# Fitting a nanobody to a RelE/ParE family toxin

How can one binder cover greasy side chains while satisfying the acidic and polar groups beside them? That is the problem posed by a mostly helical site on this cyanobacterial type II toxin-antitoxin system RelE/ParE family toxin.

Target: MPKLNKRAVVIQDLIDIATYISQDNLDAGDRFLYAVEATFQQIAKLPGIGRFSGFTHPRLTQVRQFPVKGFKNYLIYYQVQEDIIDIMHVFQGSQNIPTILQQELKEEDQE

Starting nanobody: EVQLVESGGGLVQAGGSLRLSCVASGITLSNRILAWYRQPPGNERDWVATIFLEWTVYADSVKGRFTVSRDNAKNTLYLQMNSLEPEDTATYYCWDRRNNIWGQGTLVTVSS

The two are predicted to dock like this:
């Protein structure tokens, strides 16, 4: 089983989304969080399940996306490197994802 | 009625350690996003650490020094704080995301 690595920023993604959903229905916010965990386990069992996102930046060509079970507007963005599954973000699919990820690569290159 | 009560704060010298507790009543802490925040004197409340299931995440300023944990049998969230610095001086709050409920806070003062 590949090791599943969740970037620190992902917890803030989950807080933001669950809080937004909970404004209308507290139980739906809980269901979202459980669905995210279940979907992470599904990705861990079958890392190739998500489709390639189609990003053109040379360091993002292997990024995959897969919808959160039962919350198809929310996508898990991840990449697979040997024995590691790197969970990068959970975003609503309409966000400017390539720009956000490219900015994060620039920040990581700075020591 | 849902309540979170923090304890364990106090005065400690730089380099020292403290363990904070957050006891919950009226809710079960398992399977929730729970967090510690802190409010330095005269400043806004800052995020410190979050726990969700087995996953823990820390602010860069505390990573490697602080550890969040949960004891489901005692319905208690903990924050172990090591290698304390004067900049860690703050009132520390626990937070339950689902209900958006905060404790009353516990003051930590780190002297140089």
């Amino acid at each position: 089983m590949p090791k599943l690595n969740k970037r620190a920023v992902v917890i803030q993604d989950l807080i933001d989304i669950a809080t937004y959903i909970s404004q209308d229905n507290l139980d739906a916010g809980d269901r979202f969080l459980y669905a995210v965990e279940a979907t992470f386990q599904q990705i861990a069992k079958l890392p190739g399940i998500g489709r390639f996102s189609g990003f053109t930046h040379p360091r993002l060509t292997q990024v995959r996306q897969f919808p959160v079970k039962g919350f198809k507007n929310y996508l898990i963005y991840y990449q697979v490197q040997e024995d590691i599954i790197d969970i990068m973000h959970v975003f609503q699919g309409s966000q400017n994802i390539p720009t956000i990820l490219q900015q994060e690569l620039k920040e990581e290159d700075q020591e | 009625e849902v309540q979170l009560v923090e304890s364990g704060g106090g005065l400690v010298q730089a380099g020292g350690s403290l363990r904070l507790s957050c006891v919950a009543s009226g809710i079960t802490l398992s399977n929730r996003i729970l967090a510690w925040y802190r409010q330095p004197p005269g400043n806004e409340r800052d995020w410190v650490a979050t726990i969700f299931l087995e996953w823990t995440v820390y602010a860069d300023s505390v990573k490697g020094r602080f550890t969040v944990s949960r004891d489901n049998a005692k319905n208690t969230l903990y924050l172990q704080m090591n290698s304390l610095e004067p900049e860690d001086t703050a009132t520390y709050y626990c937070w339950d995301r689902r209900n958006n409920i905060w404790g009353q806070g516990t003051l930590v003062t780190v002297s140089s």

All structures and effects on binding here are computed estimates, not measurements. Numbering runs sequentially along each chain, without an antibody scheme. Each candidate carries substitutions in the nanobody and is compared with the parent sequence, the best design so far.

## Candidate 1

Problem: Does L53S/W55Y/V57I weaken the nanobody's hold?

Solution: Yes, the predicted hold is much weaker, and no reliable pose emerges. In the parent's CDR2, L53 touches target E37, W55 covers target K6, V10 and I11, and V57 meets target A8 and I11. Smaller side chains at 53 and 55 may sacrifice packing.

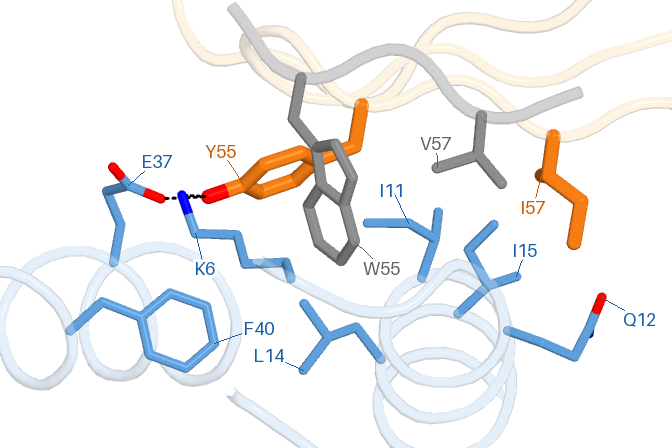
W55Y/V57I near target K6, I11 and L14, with old side chains gray, new ones orange and target residues blue. In every panel, a dashed line is a polar contact in that particular model; a bond that most other predictions lack is treated as absent in the text.

## Candidate 2

Problem: What does R32K do to affinity?

Solution: It sharply lowers predicted affinity and leaves the pose uncertain. R32, in CDR1, has no steady target contact, so contacts do not explain this.

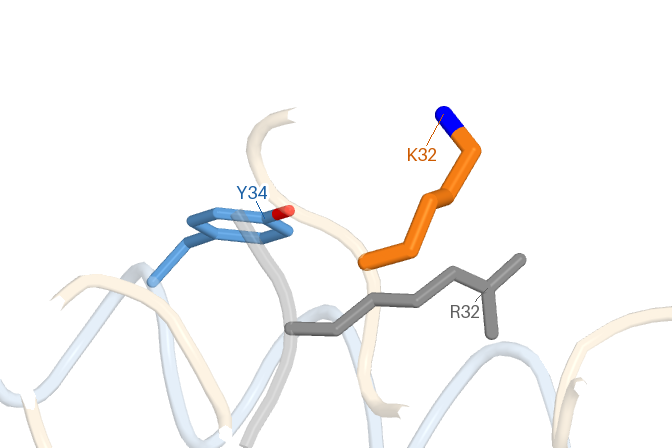
R32K with target Y34.

## Candidate 3

Problem: Should T50A go into affinity maturation?

Solution: Yes, it boosts predicted binding and enters the parent sequence. In CDR2, threonine packs against target I11, whereas alanine only grazes it. Binder I33 now reaches I11, though binder F52 loses target L14. Removing a hydroxyl beside a hydrophobic residue may help.

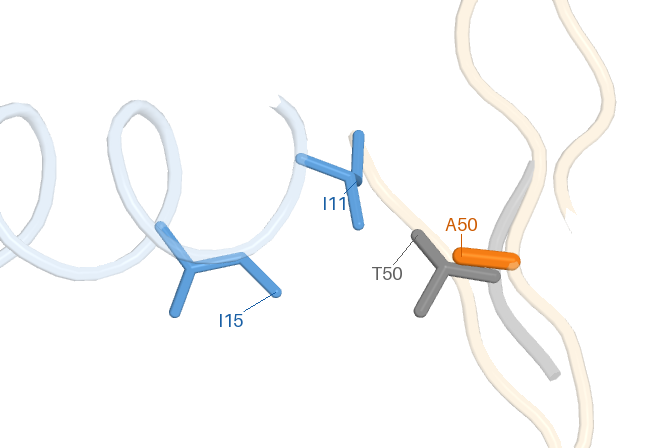
T50A with target I11 and I15.

## Candidate 4

Problem: Determine whether binding rises after R97Y.

Solution: No, predicted binding falls steeply. In CDR3, arginine lies against target I15 and A18 and hydrogen-bonds to T19. Tyrosine keeps A18 but trades the others for G29, L33 and hydrogen bonds to D30. Despite these new contacts, a rigid ring may fit poorly.

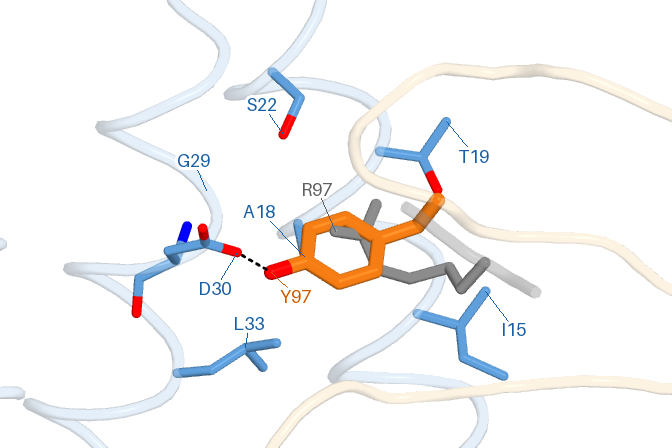
R97Y with target I15, A18, T19 and D30.

## Candidate 5

Problem: Does N31I/W95Y/R98I loosen the hold?

Solution: Yes, greatly in the prediction, with no dependable pose. N31 loses the amide that could hydrogen-bond to target Y34, and the ring covering target I15 shrinks. Isoleucine also cannot reproduce R98's salt bridges to target D27 and D30. Any of these could contribute.

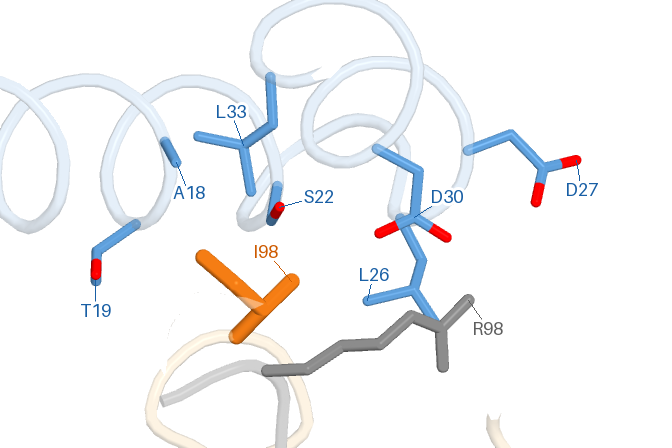
R98I with target L26, D27 and D30.

## Candidate 6

Problem: How does W55F/R97W/R98F affect affinity?

Solution: Predicted affinity drops heavily, and the nanobody cannot be placed reliably. The ring over target K6, V10 and I11 shrinks, while CDR3 loses positive charge near target D27 and D30. Aromatic rings probably compensate poorly for salt bridges.

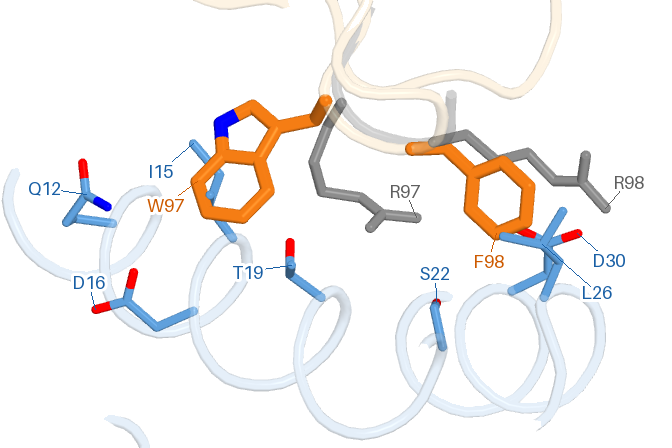
R97W/R98F overlaid on the parent's pose, with target I15, T19 and D30.

## Candidate 7

Problem: Should F52Y/Y58R/R98Y be carried forward?

Solution: No, it badly undermines predicted binding, leaving no trustworthy pose. F52, which rests on target L33, gains a hydroxyl, and Y58 has no steady contact to lose. Removing R98's charge beside target D27 and D30 is again a suspect.

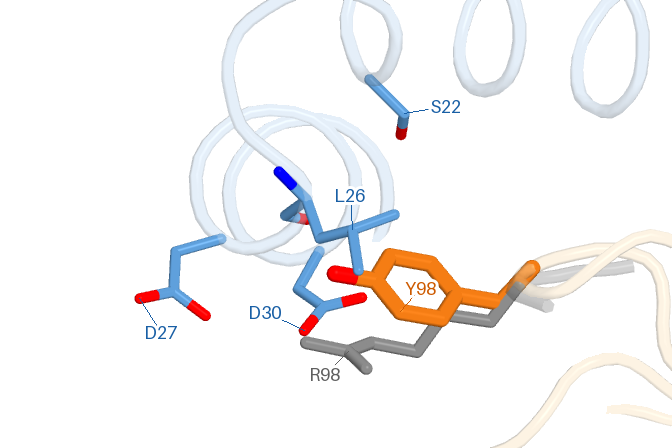
R98Y overlaid on the parent's pose, with target L26, D27 and D30.

## Candidate 8

Problem: Determine whether binding rises after N31D/I33L/N100S.

Solution: Yes, predicted binding rises, and all three enter the parent sequence. D31 stops packing on target Y34 but makes a backbone hydrogen bond with it. Leucine at 33 keeps target I11, I15 and L33 while releasing L14. Position 100 has no steady contact either way. Binder R97 exchanges its bond to target T19 for a D30 salt bridge and L33 packing. Credit cannot be assigned to one substitution.

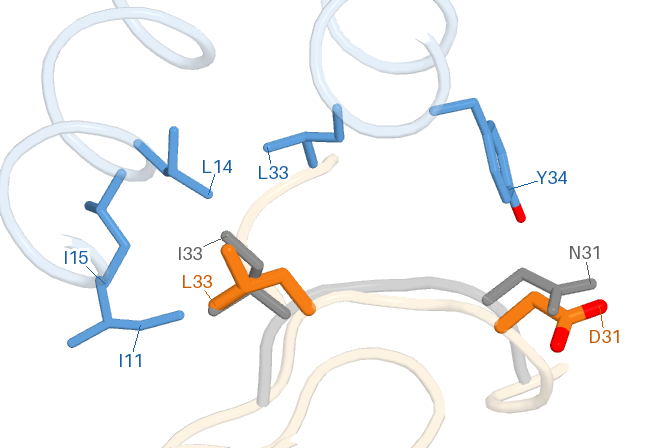
I33L/N31D with target I11, I15, L33 and Y34.

## Candidate 9

Problem: Does L33M/L53M/R98K reduce the hold?

Solution: Yes, the modelled hold is far weaker. M33 adds target L14, M53 retains target Y34 and E37, and K98 preserves the salt bridges, although binder D31 loses its backbone bond to Y34. The contacts explain little, but more flexible side chains may cost more to immobilize.

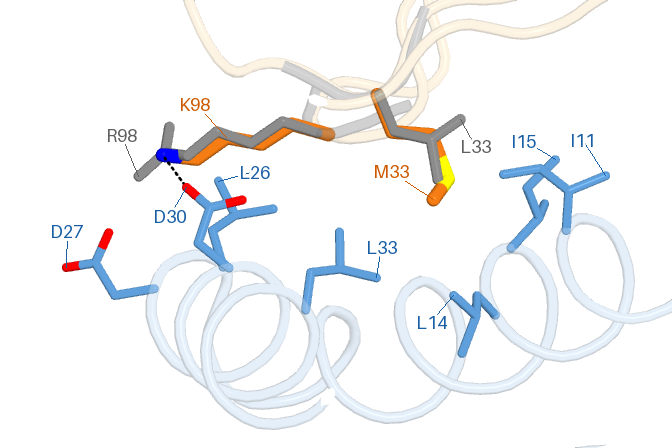
R98K/L33M with target L14, D27 and D30.

## Candidate 10

Problem: What does D31G do to affinity?

Solution: Predicted affinity is about unchanged, and the parent keeps D31. The backbone hydrogen bond with target Y34 survives, suggesting that the aspartate side chain is dispensable.

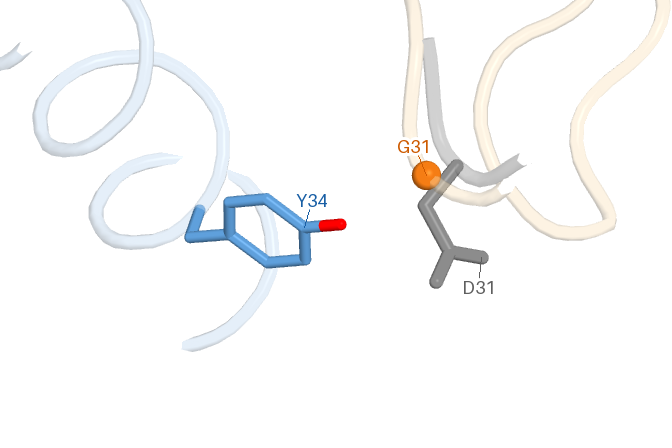
D31G with target Y34.

## Candidate 11

Problem: Should R97K go into affinity maturation?

Solution: No, it severely undermines predicted binding. Lysine retains packing on target A18 and L33, the hydrogen bond to S22 and the D30 salt bridge. It loses arginine's hydrogen bond to the A18 backbone, which may matter more than charge.

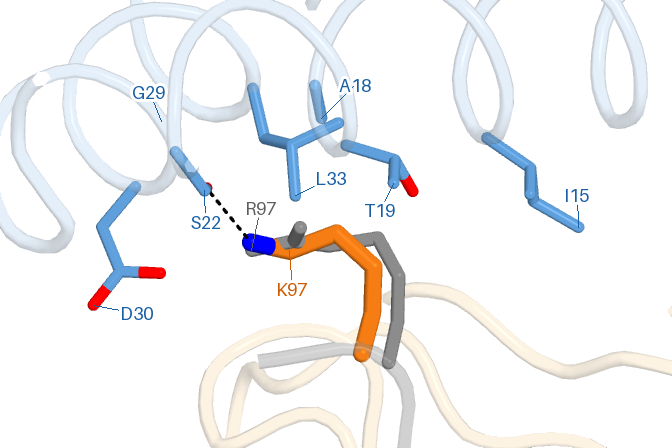
R97K with target A18, S22 and D30.

## Candidate 12

Problem: Determine whether binding rises after W95N.

Solution: No, predicted binding plunges and the pose becomes unreliable. CDR3's W95 packs against target I15, which a small polar amide probably cannot cover.

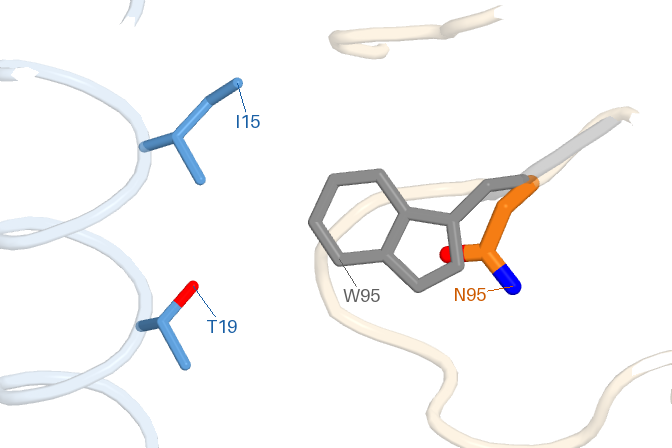
W95N overlaid on the parent's pose, with target I15 and T19.

## Candidate 13

Problem: Does R97Q weaken the hold?

Solution: No, the predicted hold becomes firmer, and Q97 joins the parent sequence. Glutamine gives up the target's D30 and L33 but keeps A18 packing and hydrogen bonds to S22 and the A18 backbone. Binder framework residue W47 also gains target Q12. Since lysine and tyrosine both lack that A18 bond, hydrogen-bond geometry seems more valuable here than charge.

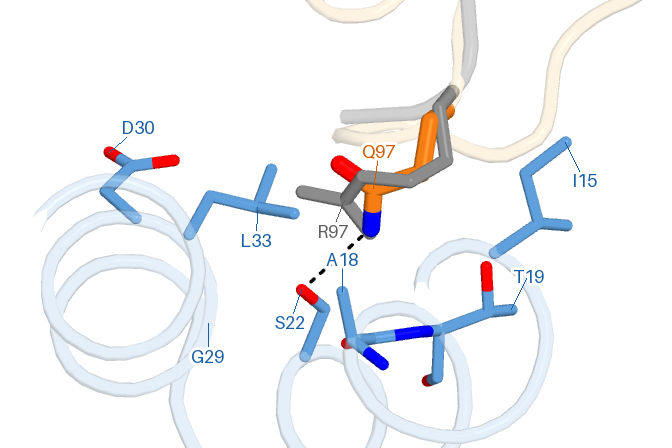
R97Q with target A18, S22 and D30.

## Candidate 14

Problem: How does L33V/F52Q/R98K change affinity?

Solution: It lowers predicted affinity greatly, with no credible pose. Valine offers less reach toward target I11, I15 and L33, glutamine replaces a ring resting on target L33, and lysine keeps the charge at 98. Lost hydrophobic coverage is a plausible cause.

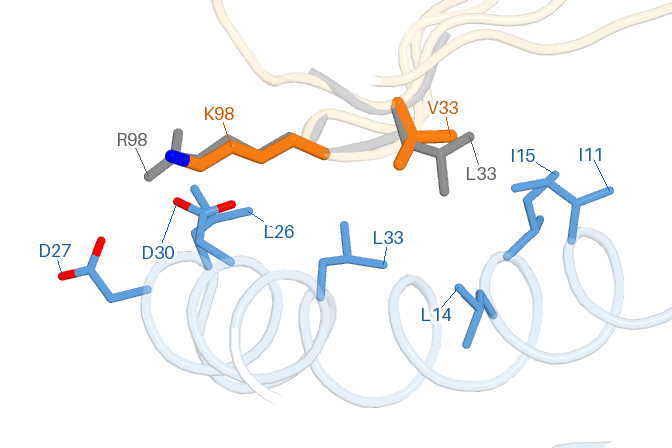
L33V/R98K overlaid on the parent's pose, with target I11, I15, D27 and D30.

## Candidate 15

Problem: Should R32K be adopted in the current parent?

Solution: It is optional, as predicted binding barely moves, and the parent keeps R32. Neither side chain steadily touches the target, while binder D31 swaps its backbone bond with target Y34 for packing. The contrast with candidate 2 suggests dependence on the surrounding sequence, or uncertainty in the prediction.

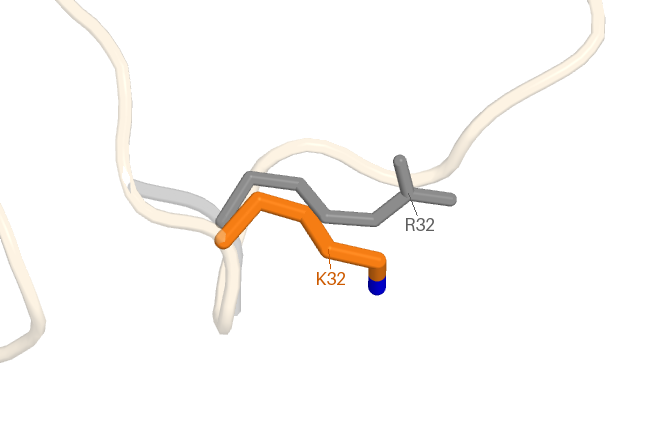
R32K, with no target residue close enough to draw.

## Candidate 16

Problem: Determine whether binding rises after L33Y.

Solution: No, predicted binding falls sharply, without a convincing pose. Leucine nestles among target I11, I15 and L33, where a bulky ring with a hydroxyl probably fits badly.

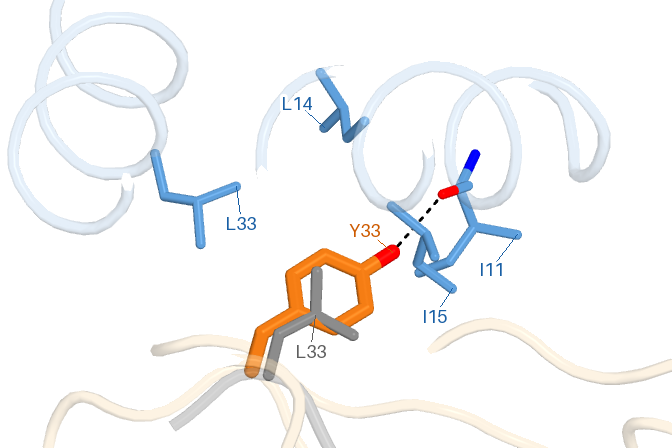
L33Y with target I11, L14, I15 and L33.

## Candidate 17

Problem: Does D31P/F52I/Y58R reduce the hold?

Solution: Yes, the predicted hold is greatly reduced. Proline packs on target Y34 without the backbone bond, I52 shifts from target L33 to I11 and L14, and R58 loses tyrosine's faint touch on target A8. Binder W55 gains target F40, but binder L33 and A50 lose target I11, and W47 loses target Q12. This rearrangement may loosen the hydrophobic core.

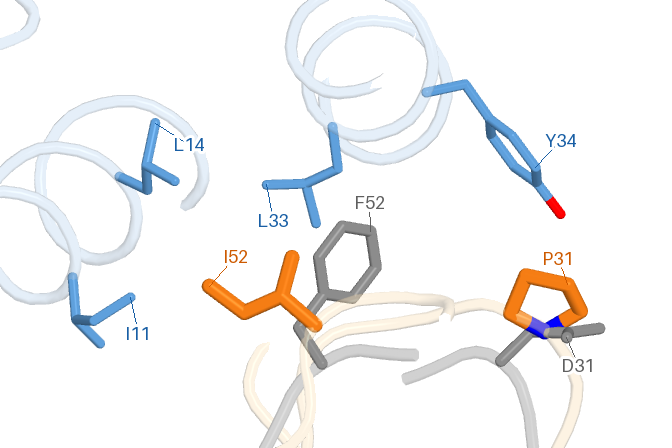
F52I/D31P with target I11, L14, L33 and Y34.

## Candidate 18

Problem: What does F52R/W55N/R98G do to affinity?

Solution: It lowers predicted affinity drastically, and no pose is well supported. Polar groups replace the rings covering target L33 and target K6, V10, I11 and L14, while glycine cannot form salt bridges with target D27 and D30. All three losses may count.

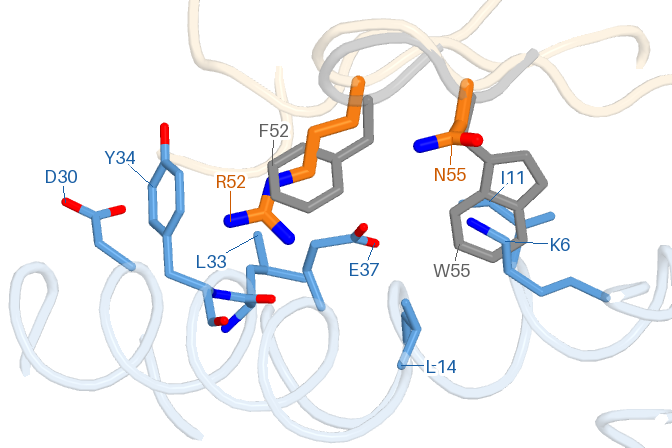
W55N/F52R overlaid on the parent's pose, with target K6, I11, L14 and L33.

## What this target wants

The best design is candidate 13, carrying N31D/I33L/T50A/R97Q/N100S. Its predicted binding is far better than the start's, and its interface is modelled with confidence.

Final nanobody: EVQLVESGGGLVQAGGSLRLSCVASGITLSDRLLAWYRQPPGNERDWVAAIFLEWTVYADSVKGRFTVSRDNAKNTLYLQMNSLEPEDTATYYCWDQRNSIWGQGTLVTVSS

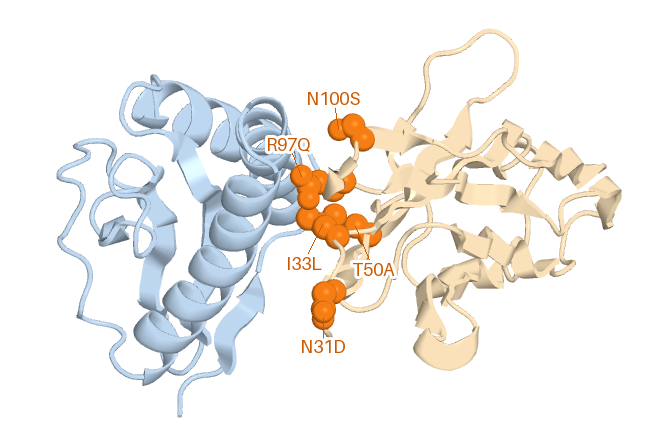
The final complex, with the target pale blue, the nanobody pale orange and changed side chains as orange spheres.

The predictions favor hydrophobic cover over target I11, L14, I15 and L33. The binder supplies it with leucine at 33, a small alanine at 50, and aromatic W47, F52, W55 and W95, flanked by L53 and V57.

At the polar edge, they favor glutamine at binder 97, hydrogen-bonding to target S22 and the A18 backbone, and arginine at 98, pairing with target D27 and D30. Binder 31 meets target Y34 and tolerates aspartate or glycine.

The predictions argue against tyrosine at binder 33, asparagine at 95, and lysine or tyrosine at 97. Every candidate altering 52, 53, 55, 57 or 98 also fares far worse, but each carries several substitutions, so the individual needs of those positions remain inferences.